Biochemist: What is the target, and where does the binder sit?

Structural biologist: It is the hydroxyacylglutathione hydrolase GloC. Our nanobody is modelled against a site made mostly of loops, with a helical patch alongside.

Biochemist: The target sequence is: MITLDAYTGHVSPGSNPQQRAVPGARIVKMSVGQMDNNAYLVQDTATGSSLLIDAANEPERLLELIGQQAAGRLELIITTHQHADHWFGLEKVVAGTSAATAAHELDAEPLPVTPDRLLAEGDTVQVGELTLGAVHLRGHTPGSVALVLTDGAGQVHLFTGDSLFPGGVGRTTTPADFDSLYGDVTTKLFDRFPDETIVYPGHGDDTTLGAERPHLGEWRERGW

The starting nanobody, numbered sequentially rather than by an antibody scheme, is: EVQLVESGGGLVQPGGSLRLSCAASGVTSSSSLMGWFRQAPGKGREFVATHYSTDDDGRTNYADSVKGRFTISRDNAGNSVYLQMNSLRAEDTAVYYCLFIPIDESRPHGGLDYWGQGTQVTVSS

Predicted starting complex, target first:
């Protein structure tokens, strides 16, 4: 039985998952595997319907969490981007849950299962009474997506995969890819959402847009 | 620029053995994940084995379908990874791809992954 700890936003390999309740939703954050990948279970509290963001590793622990917390109501597994550390566990979790899968078309080919849904900019997914929006962010990979949850009190929660972290955007191969990612992150996230918006990245600790916004000029000048 | 070169594929009878090699060049990181994935015709890319190495720690992980038959290892420098494949079966027939993920602890997470071009393994009597 997996123990859920109180939420701080700081999980590490081997630690218990953490949970928080927000109006209309419960968010569980879990670090899986030696690369400290974050998996998120997002649950509609009205119905129990749930989705998983990045079945990244340790599929047996993910399946135990899902069995305890979603009880047959996991409807969707979203892969934020094509990098293998974010889907090492995907095939086994799909086999153990019968959940549908989704990813952006441009990142779908390398995945171990063909997505049941292809996500594009502005698409929405419904989980119980929750609606999550998809934002296409190009540069870390061609088809990275962030997921946008607005809770019942109007608080915005962004699940950014590897596109936005405390201290910077995700890694890019070329300066052109950096320019693309920086541009998408600034125009589609920072310009669109307020400072109190919470960011849930694909590795490591949470941040807010407000904590990071003052550093955007530094990131552009630094080139990473 | 990171480049990966796989070798060691070929035709082998059921029950036979092959050893795959993957050499990474253009790498400066001391920590990385390296591994093997495979793709059979009409299927998606399937996890086979990974070796995660940090300064003091190395861990392996295997797909259930290959446990006890395949062994992943790395050289002392950590830039080459090997897959010893024993007791091969027809269902092991696939193109085998090397994966390399360098780890750079001086930057935010979100590293890049690199794939080789693949090497064909065919198990047929």
């Amino acid at each position: 039985m997996i123990t859920l700890d109180a939420y701080t936003g700081h999980v590490s390999p081997g630690s218990n998952p953490q949970q928080r309740a927000v109006p209309g939703a419960r968010i569980v954050k879990m670090s899986v595997g030696q690369m400290d990948n974050n998996a998120y279970l997002v649950q509609d509290t009205a119905t129990g319907s749930s989705l998983l963001i990045d079945a990244a590793n340790e599929p047996e622990r993910l399946l135990e969490l899902i069995g305890q917390q979603a009880a047959g109501r996991l409807e969707l597994i979203i892969t934020t981007h094509q990098h293998a550390d974010h889907w090492f566990g995907l095939e086994k979790v799909v086999a153990g849950t019968s959940a549908a899968t989704a990813a952006h078309e441009l990142d779908a080919e390398p995945l171990p299962v063909t997505p049941d849904r292809l996500l594009a900019e502005g698409d929405t997914v419904q989980v119980g009474e929750l609606t999550l929006g998809a934002v296409h962010l190009r540069g870390h990979t061609p088809g990275s997506v962030a997921l946008v949850l607005t809770d019942g009190a109007g608080q915005v929660h962004l699940f950014t995969g590897d596109s936005l972290f405390p201290g910077g955007v995700g890694r890019t191969t070329t300066p052109a890819d950096f320019d693309s990612l920086y541009g998408d992150v600034t125009t589609k996230l920072f310009d669109r959402f307020p400072d109190e918006t919470i960011v849930y990245p694909g590795h490591g600790d949470d941040t807010t847009l407000g904590a990071e916004r003052p550093h955007l000029g530094e990131w552009r000048e630094r080139g990473w | 620029e990171v480049q990966l070169v796989e070798s060691g594929g070929g035709l082998v009878q059921p029950g036979g053995s092959l050893r795959l090699s993957c050499a990474a060049s253009g790498v400066t990181s001391s920590s990385s994940l390296m591994g093997w994935f495979r793709q059979a015709p009409g299927k998606g890319r399937e996890f086979v084995a990974t070796h995660y190495s940090t300064d003091d720690d190395g861990r392996t992980n295997y797909a259930d379908s290959v446990k006890g038959r395949f062994t992943i290892s790395r050289d002392n420098a950590g830039n080459s990874v090997y897959l010893q494949m024993n007791s091969l079966r027809a269902e092991d027939t696939a193109v085998y791809y090397c994966l390399f993920i360098p780890i750079d602890e001086s930057r935010p997470h979100g590293g890049l992954d690199y794939w080789g071009q693949g090497t064909q393994v065919t198990v047929s009597s």

Structural biologist: All structures and binding outcomes here are computed rather than measured, and may be mistaken.

Biochemist: Is the binder's P108Y change a gain or a loss for binding?

Structural biologist: A predicted loss. This CDR3 proline rests against target F165 and W224, whereas tyrosine only grazes F165. Binder T50 also loses contact with target F88. The bulky ring may fit poorly here, and the starting design remains the running best.

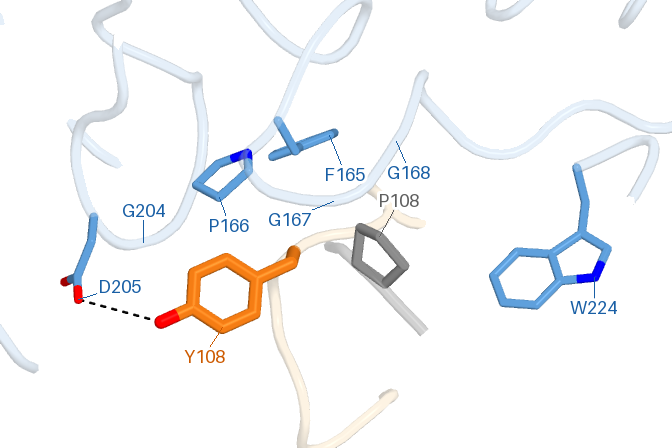
P108Y near target F165 and W224, with the old side chain gray, the new one orange and target residues blue. The close-ups each come from a single predicted structure, whose polar contacts are dashed; the text goes by what most predictions agree on, which may be fewer bonds.

Biochemist: True or false: with T50Y, it binds less well than the running best.

Structural biologist: False; it is predicted to bind better. In CDR2, tyrosine keeps threonine's contact with target F88 and adds a hydrogen bond to target N57. A ring with a polar edge plausibly suits these aromatic and polar neighbours. T50Y is carried forward.

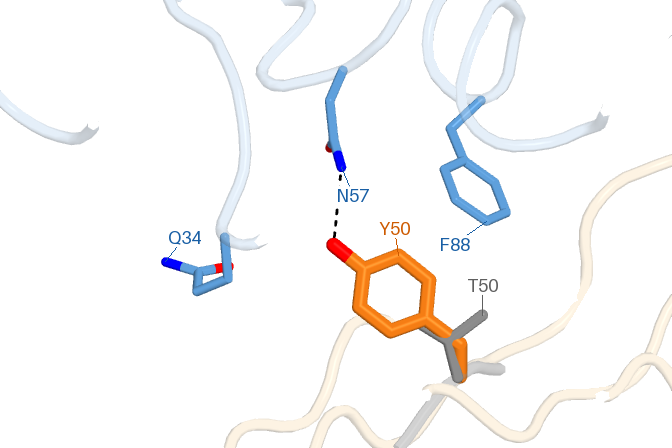
T50Y with target Q34, N57 and F88.

Biochemist: Does Y50L+L112I impair binding?

Structural biologist: Yes, predicted binding is impaired. Leucine at binder position 50 still meets target F88 but cannot hydrogen-bond to N57, and binder Y52 loses target M35. In CDR3, isoleucine keeps target R171 and adds T173. Neither change can be blamed alone, and both are dropped.

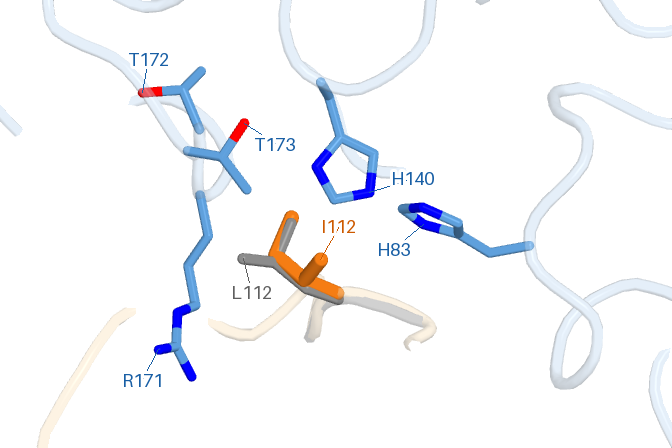
L112I with target R171, T172 and T173.

Biochemist: Is G110F a gain or a loss, in your view?

Structural biologist: A loss, as modelled, so glycine stays. This CDR3 residue lightly brushes target H140, D162, F165, R171 and H203. Phenylalanine retains only faint contact with H140 and R171, suggesting that the loop needs glycine's small size or flexibility.

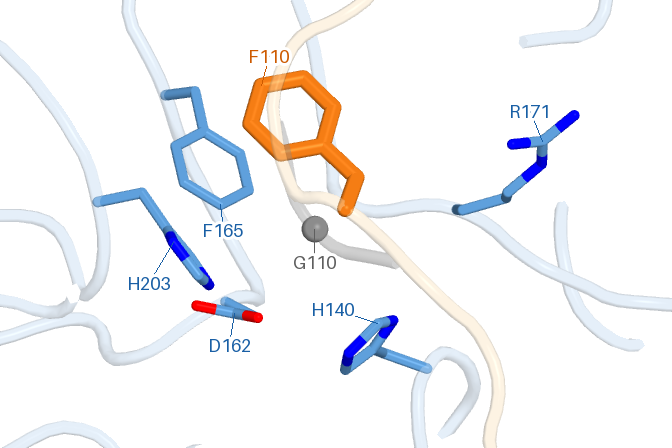
G110F among target H140, D162, F165, R171 and H203.

Biochemist: True or false: E105R+G111Y weakens binding.

Structural biologist: False; predicted binding improves. Binder Y111 keeps its backbone hydrogen bond to target H83 and now lies against target M35 and H203, perhaps filling space glycine leaves empty. Binder H109 gains contacts along target P166 to G168. Position 105, also in CDR3, has no lasting target contact before or after. That points toward the tyrosine, but neither change is isolated. Both join the running best.

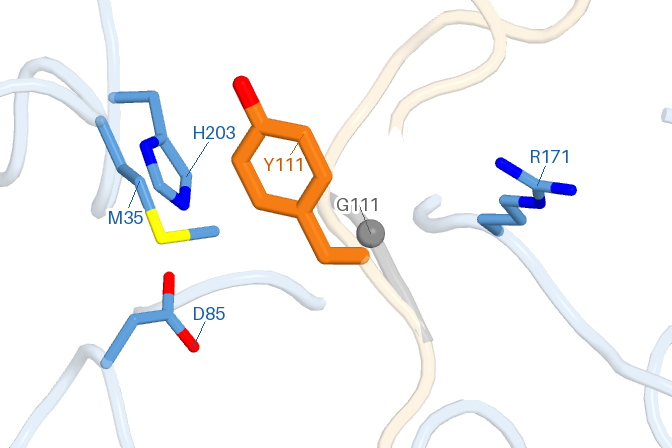
G111Y with target M35, D85, R171 and H203.

Biochemist: Does I101L+G110F impair binding?

Structural biologist: Yes, severely, in the prediction. Either side chain at CDR3 position 101 touches target M35. Binder F110 now presses against target R171 and W224, but binder D104 loses its salt bridge to R171, and binder H109 loses target G167 and G168. Phenylalanine may be displacing the loop, although I101L could contribute. Neither is kept.

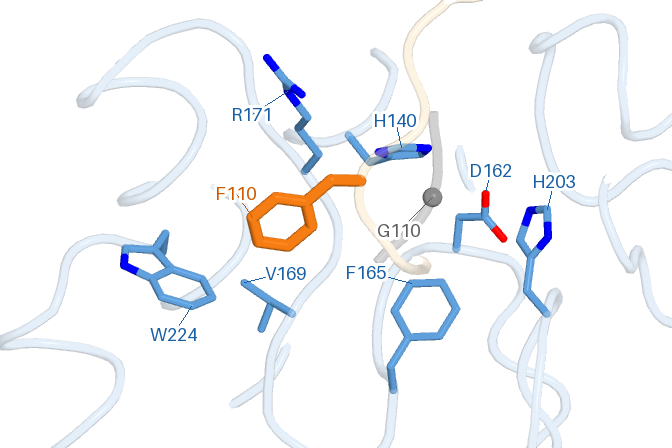
G110F with target F165, R171 and W224.

Biochemist: Would you call Y50H+P108E a gain or a loss?

Structural biologist: Neither; a predicted wash, and not adopted. Histidine keeps target F88 but gives up the hydrogen bonds tyrosine now makes to target Q34 and N57. Glutamate leaves target W224 and sits near the like-charged target D36. New contacts, from binder R45 to target P110 and binder R107 to the target's V169 backbone, may compensate.

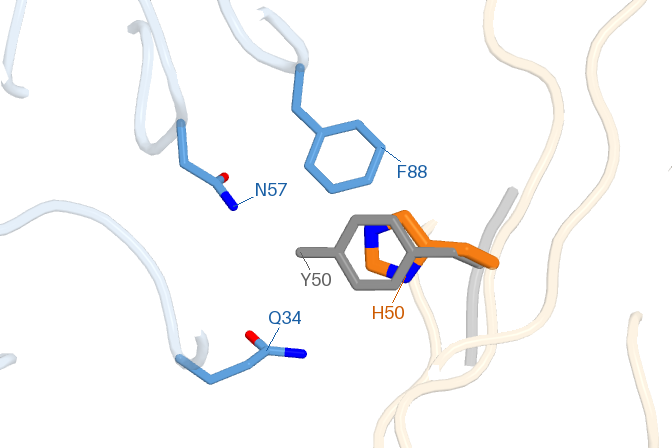
Y50H with target Q34, N57 and F88.

Biochemist: True or false: the D104L+D113F variant binds less well than the running best.

Structural biologist: True; it is expected to bind far less well. In CDR3, leucine forfeits the salt bridge to target R171. Phenylalanine packs against target H83, A84 and D85, but loses aspartate's hydrogen bond to the A84 backbone. Binder L99 and H109 also lose contacts, despite framework gains. Hydrophobic groups may suit these polar partners poorly, though the two effects cannot be separated. Both aspartates stay.

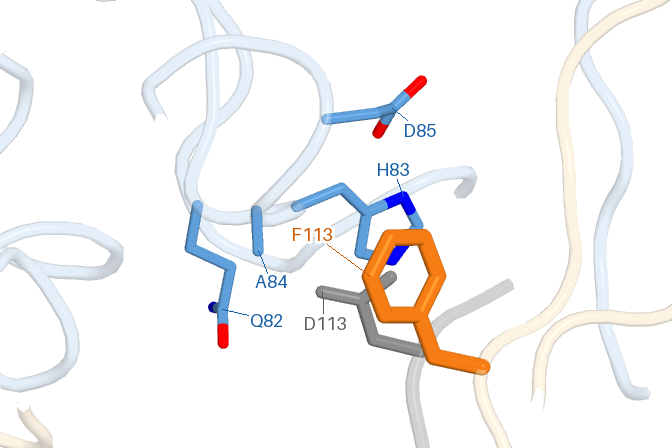
D113F with target Q82, H83, A84 and D85.

Biochemist: Does L112V impair binding?

Structural biologist: No; predicted binding is left intact. Valine keeps leucine's contact with target R171 and adds T173, so a smaller hydrophobic residue seems adequate. Binder D104 loses its salt bridge without evident net cost. The running best stands.

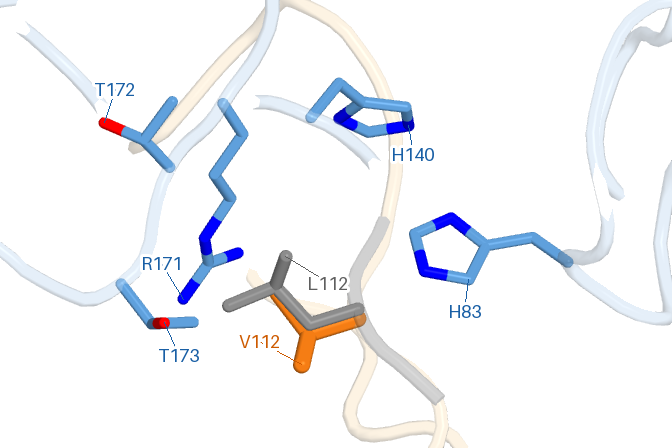
L112V with target R171, T172 and T173.

Biochemist: Is R107F a gain or a loss?

Structural biologist: Seemingly neither, by the prediction. The CDR3 arginine only skims target R171, T172 and W224. Phenylalanine settles against R171 and W224, and its backbone hydrogen-bonds to R171. Binder D104's salt bridge disappears, possibly offsetting that. Arginine stays.

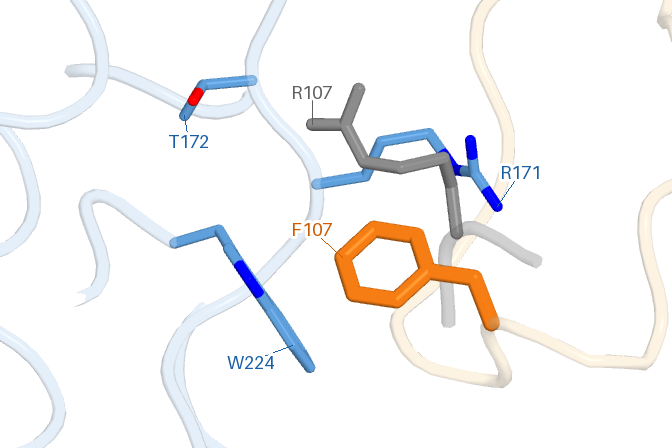
R107F with target R171, T172 and W224.

Biochemist: True or false: D104E weakens binding.

Structural biologist: False; it is modelled to bind about as well. The longer acid preserves the salt bridge to target R171, so that pairing apparently tolerates either length. The change is not carried forward.

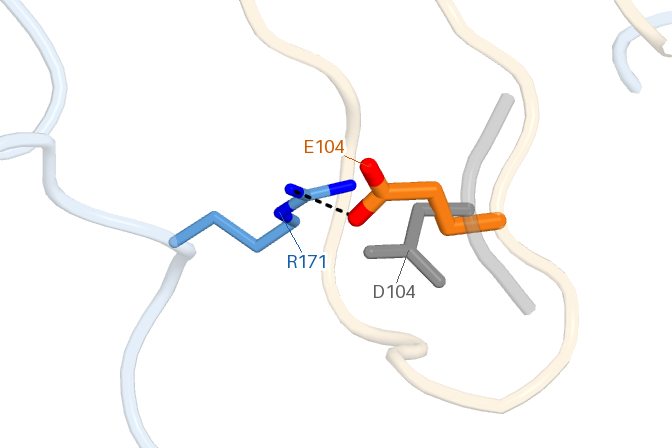
D104E with target R171.

Biochemist: Does R107Q+H109Q impair binding?

Structural biologist: No; computed binding is about the same. Binder Q107 rests on target W224. Binder Q109 gives up histidine's contacts along target F165 to V169, but touches G170, R171 and W224 and keeps the backbone-to-backbone hydrogen bond with R171. One set of contacts may replace another. Neither change is kept.

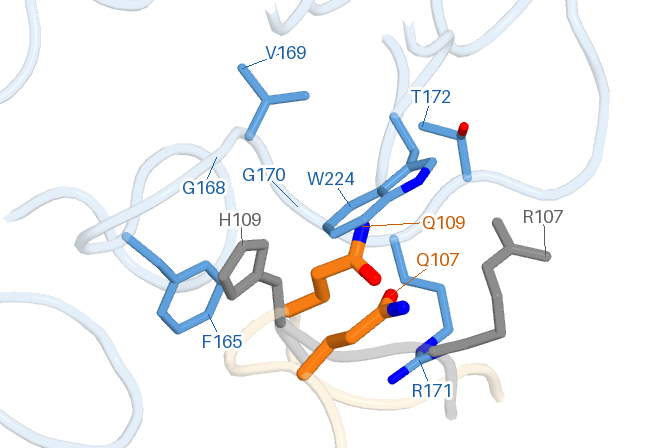
R107Q+H109Q with target F165, G170, R171 and W224.

Biochemist: Gain or loss for R59D+L112V?

Structural biologist: A wash, as predicted, leaving the running best unchanged. CDR2 position 59 touches target Q34 with either charge, plausibly because glutamine is neutral. Valine again contacts target R171 and T173.

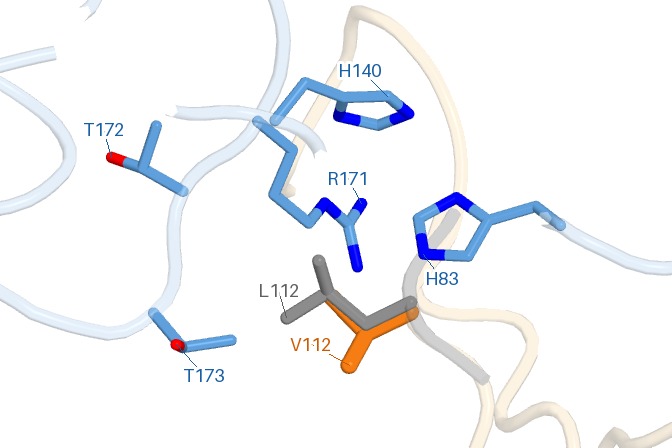
L112V near target H83, H140, R171 and T173.

Biochemist: True or false: with H109F+D113Q, it binds less well.

Structural biologist: False; predicted binding holds level. Phenylalanine covers the target loop around G168 and reaches W224, keeping the backbone bond to R171 but losing histidine's bonds to P166 and V169. Glutamine retains the bond to target A84 and replaces a like-charge approach to target D85 with a hydrogen bond. Binder D104 loses its salt bridge. These trades may cancel, and the pair is not adopted.

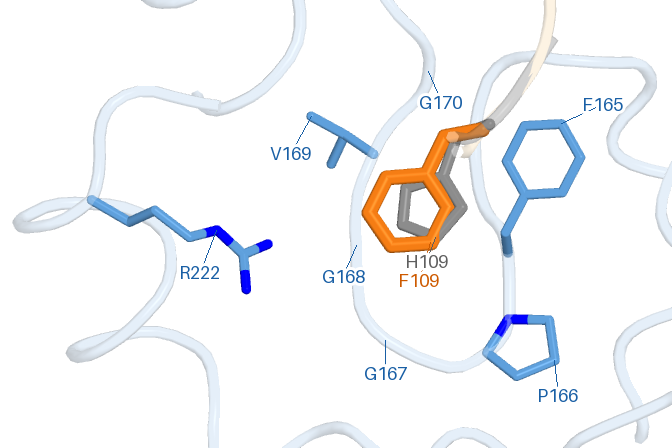
H109F along target F165, P166, G167, G168, V169 and G170.

Biochemist: Does P108R impair binding?

Structural biologist: No; modelled binding is essentially unchanged. Arginine exchanges proline's packing against target W224 for a salt bridge with target D36, apparently an even trade. Proline stays.

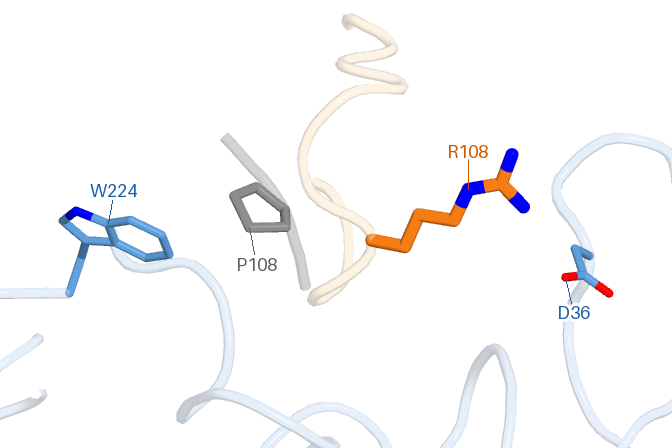
P108R with target D36 and W224.

Biochemist: Which design is best overall?

Structural biologist: T50Y+E105R+G111Y, predicted to bind far better than the start, with a confidently modelled interface. Its sequence is: EVQLVESGGGLVQPGGSLRLSCAASGVTSSSSLMGWFRQAPGKGREFVAYHYSTDDDGRTNYADSVKGRFTISRDNAGNSVYLQMNSLRAEDTAVYYCLFIPIDRSRPHGYLDYWGQGTQVTVSS

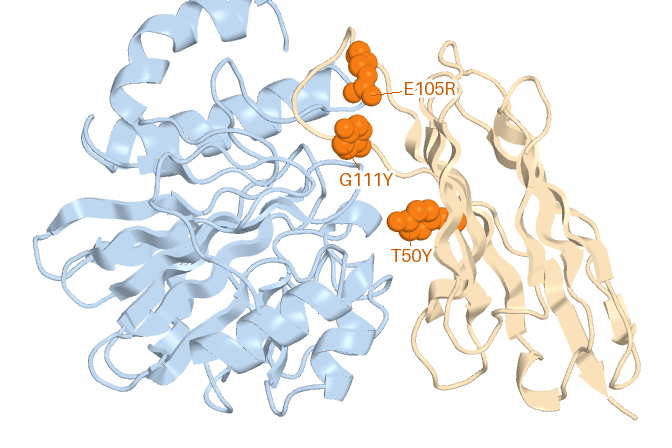
The whole final complex, with the target pale blue, the binder pale orange and the side chains of T50Y+E105R+G111Y as orange spheres.

Biochemist: What does this target want from a binder?

Structural biologist: The predictions favor hydrophobic cover for target W87 and F88, supplied by binder L33, F37, L99 and W115, with binder Y52 and I101 against target M35. They favor a polar aromatic at binder position 50, and tyrosine at 111 against target M35 and H203, though that is only seen alongside E105R.

In CDR3, they favor glycine at 110, a residue at 109 that keeps the backbone bond to target R171, and probably a polar side chain at 113 that can bond to the target's A84 backbone. Binder positions 59 and 107 tolerate variety, 112 accepts leucine or valine, and 104 takes either acid.

They disfavor phenylalanine at binder position 110, tyrosine at 108, Y50L+L112I, and replacing both aspartates at 104 and 113 with hydrophobic residues. Added bulk appears useful only where it preserves the neighbouring contacts.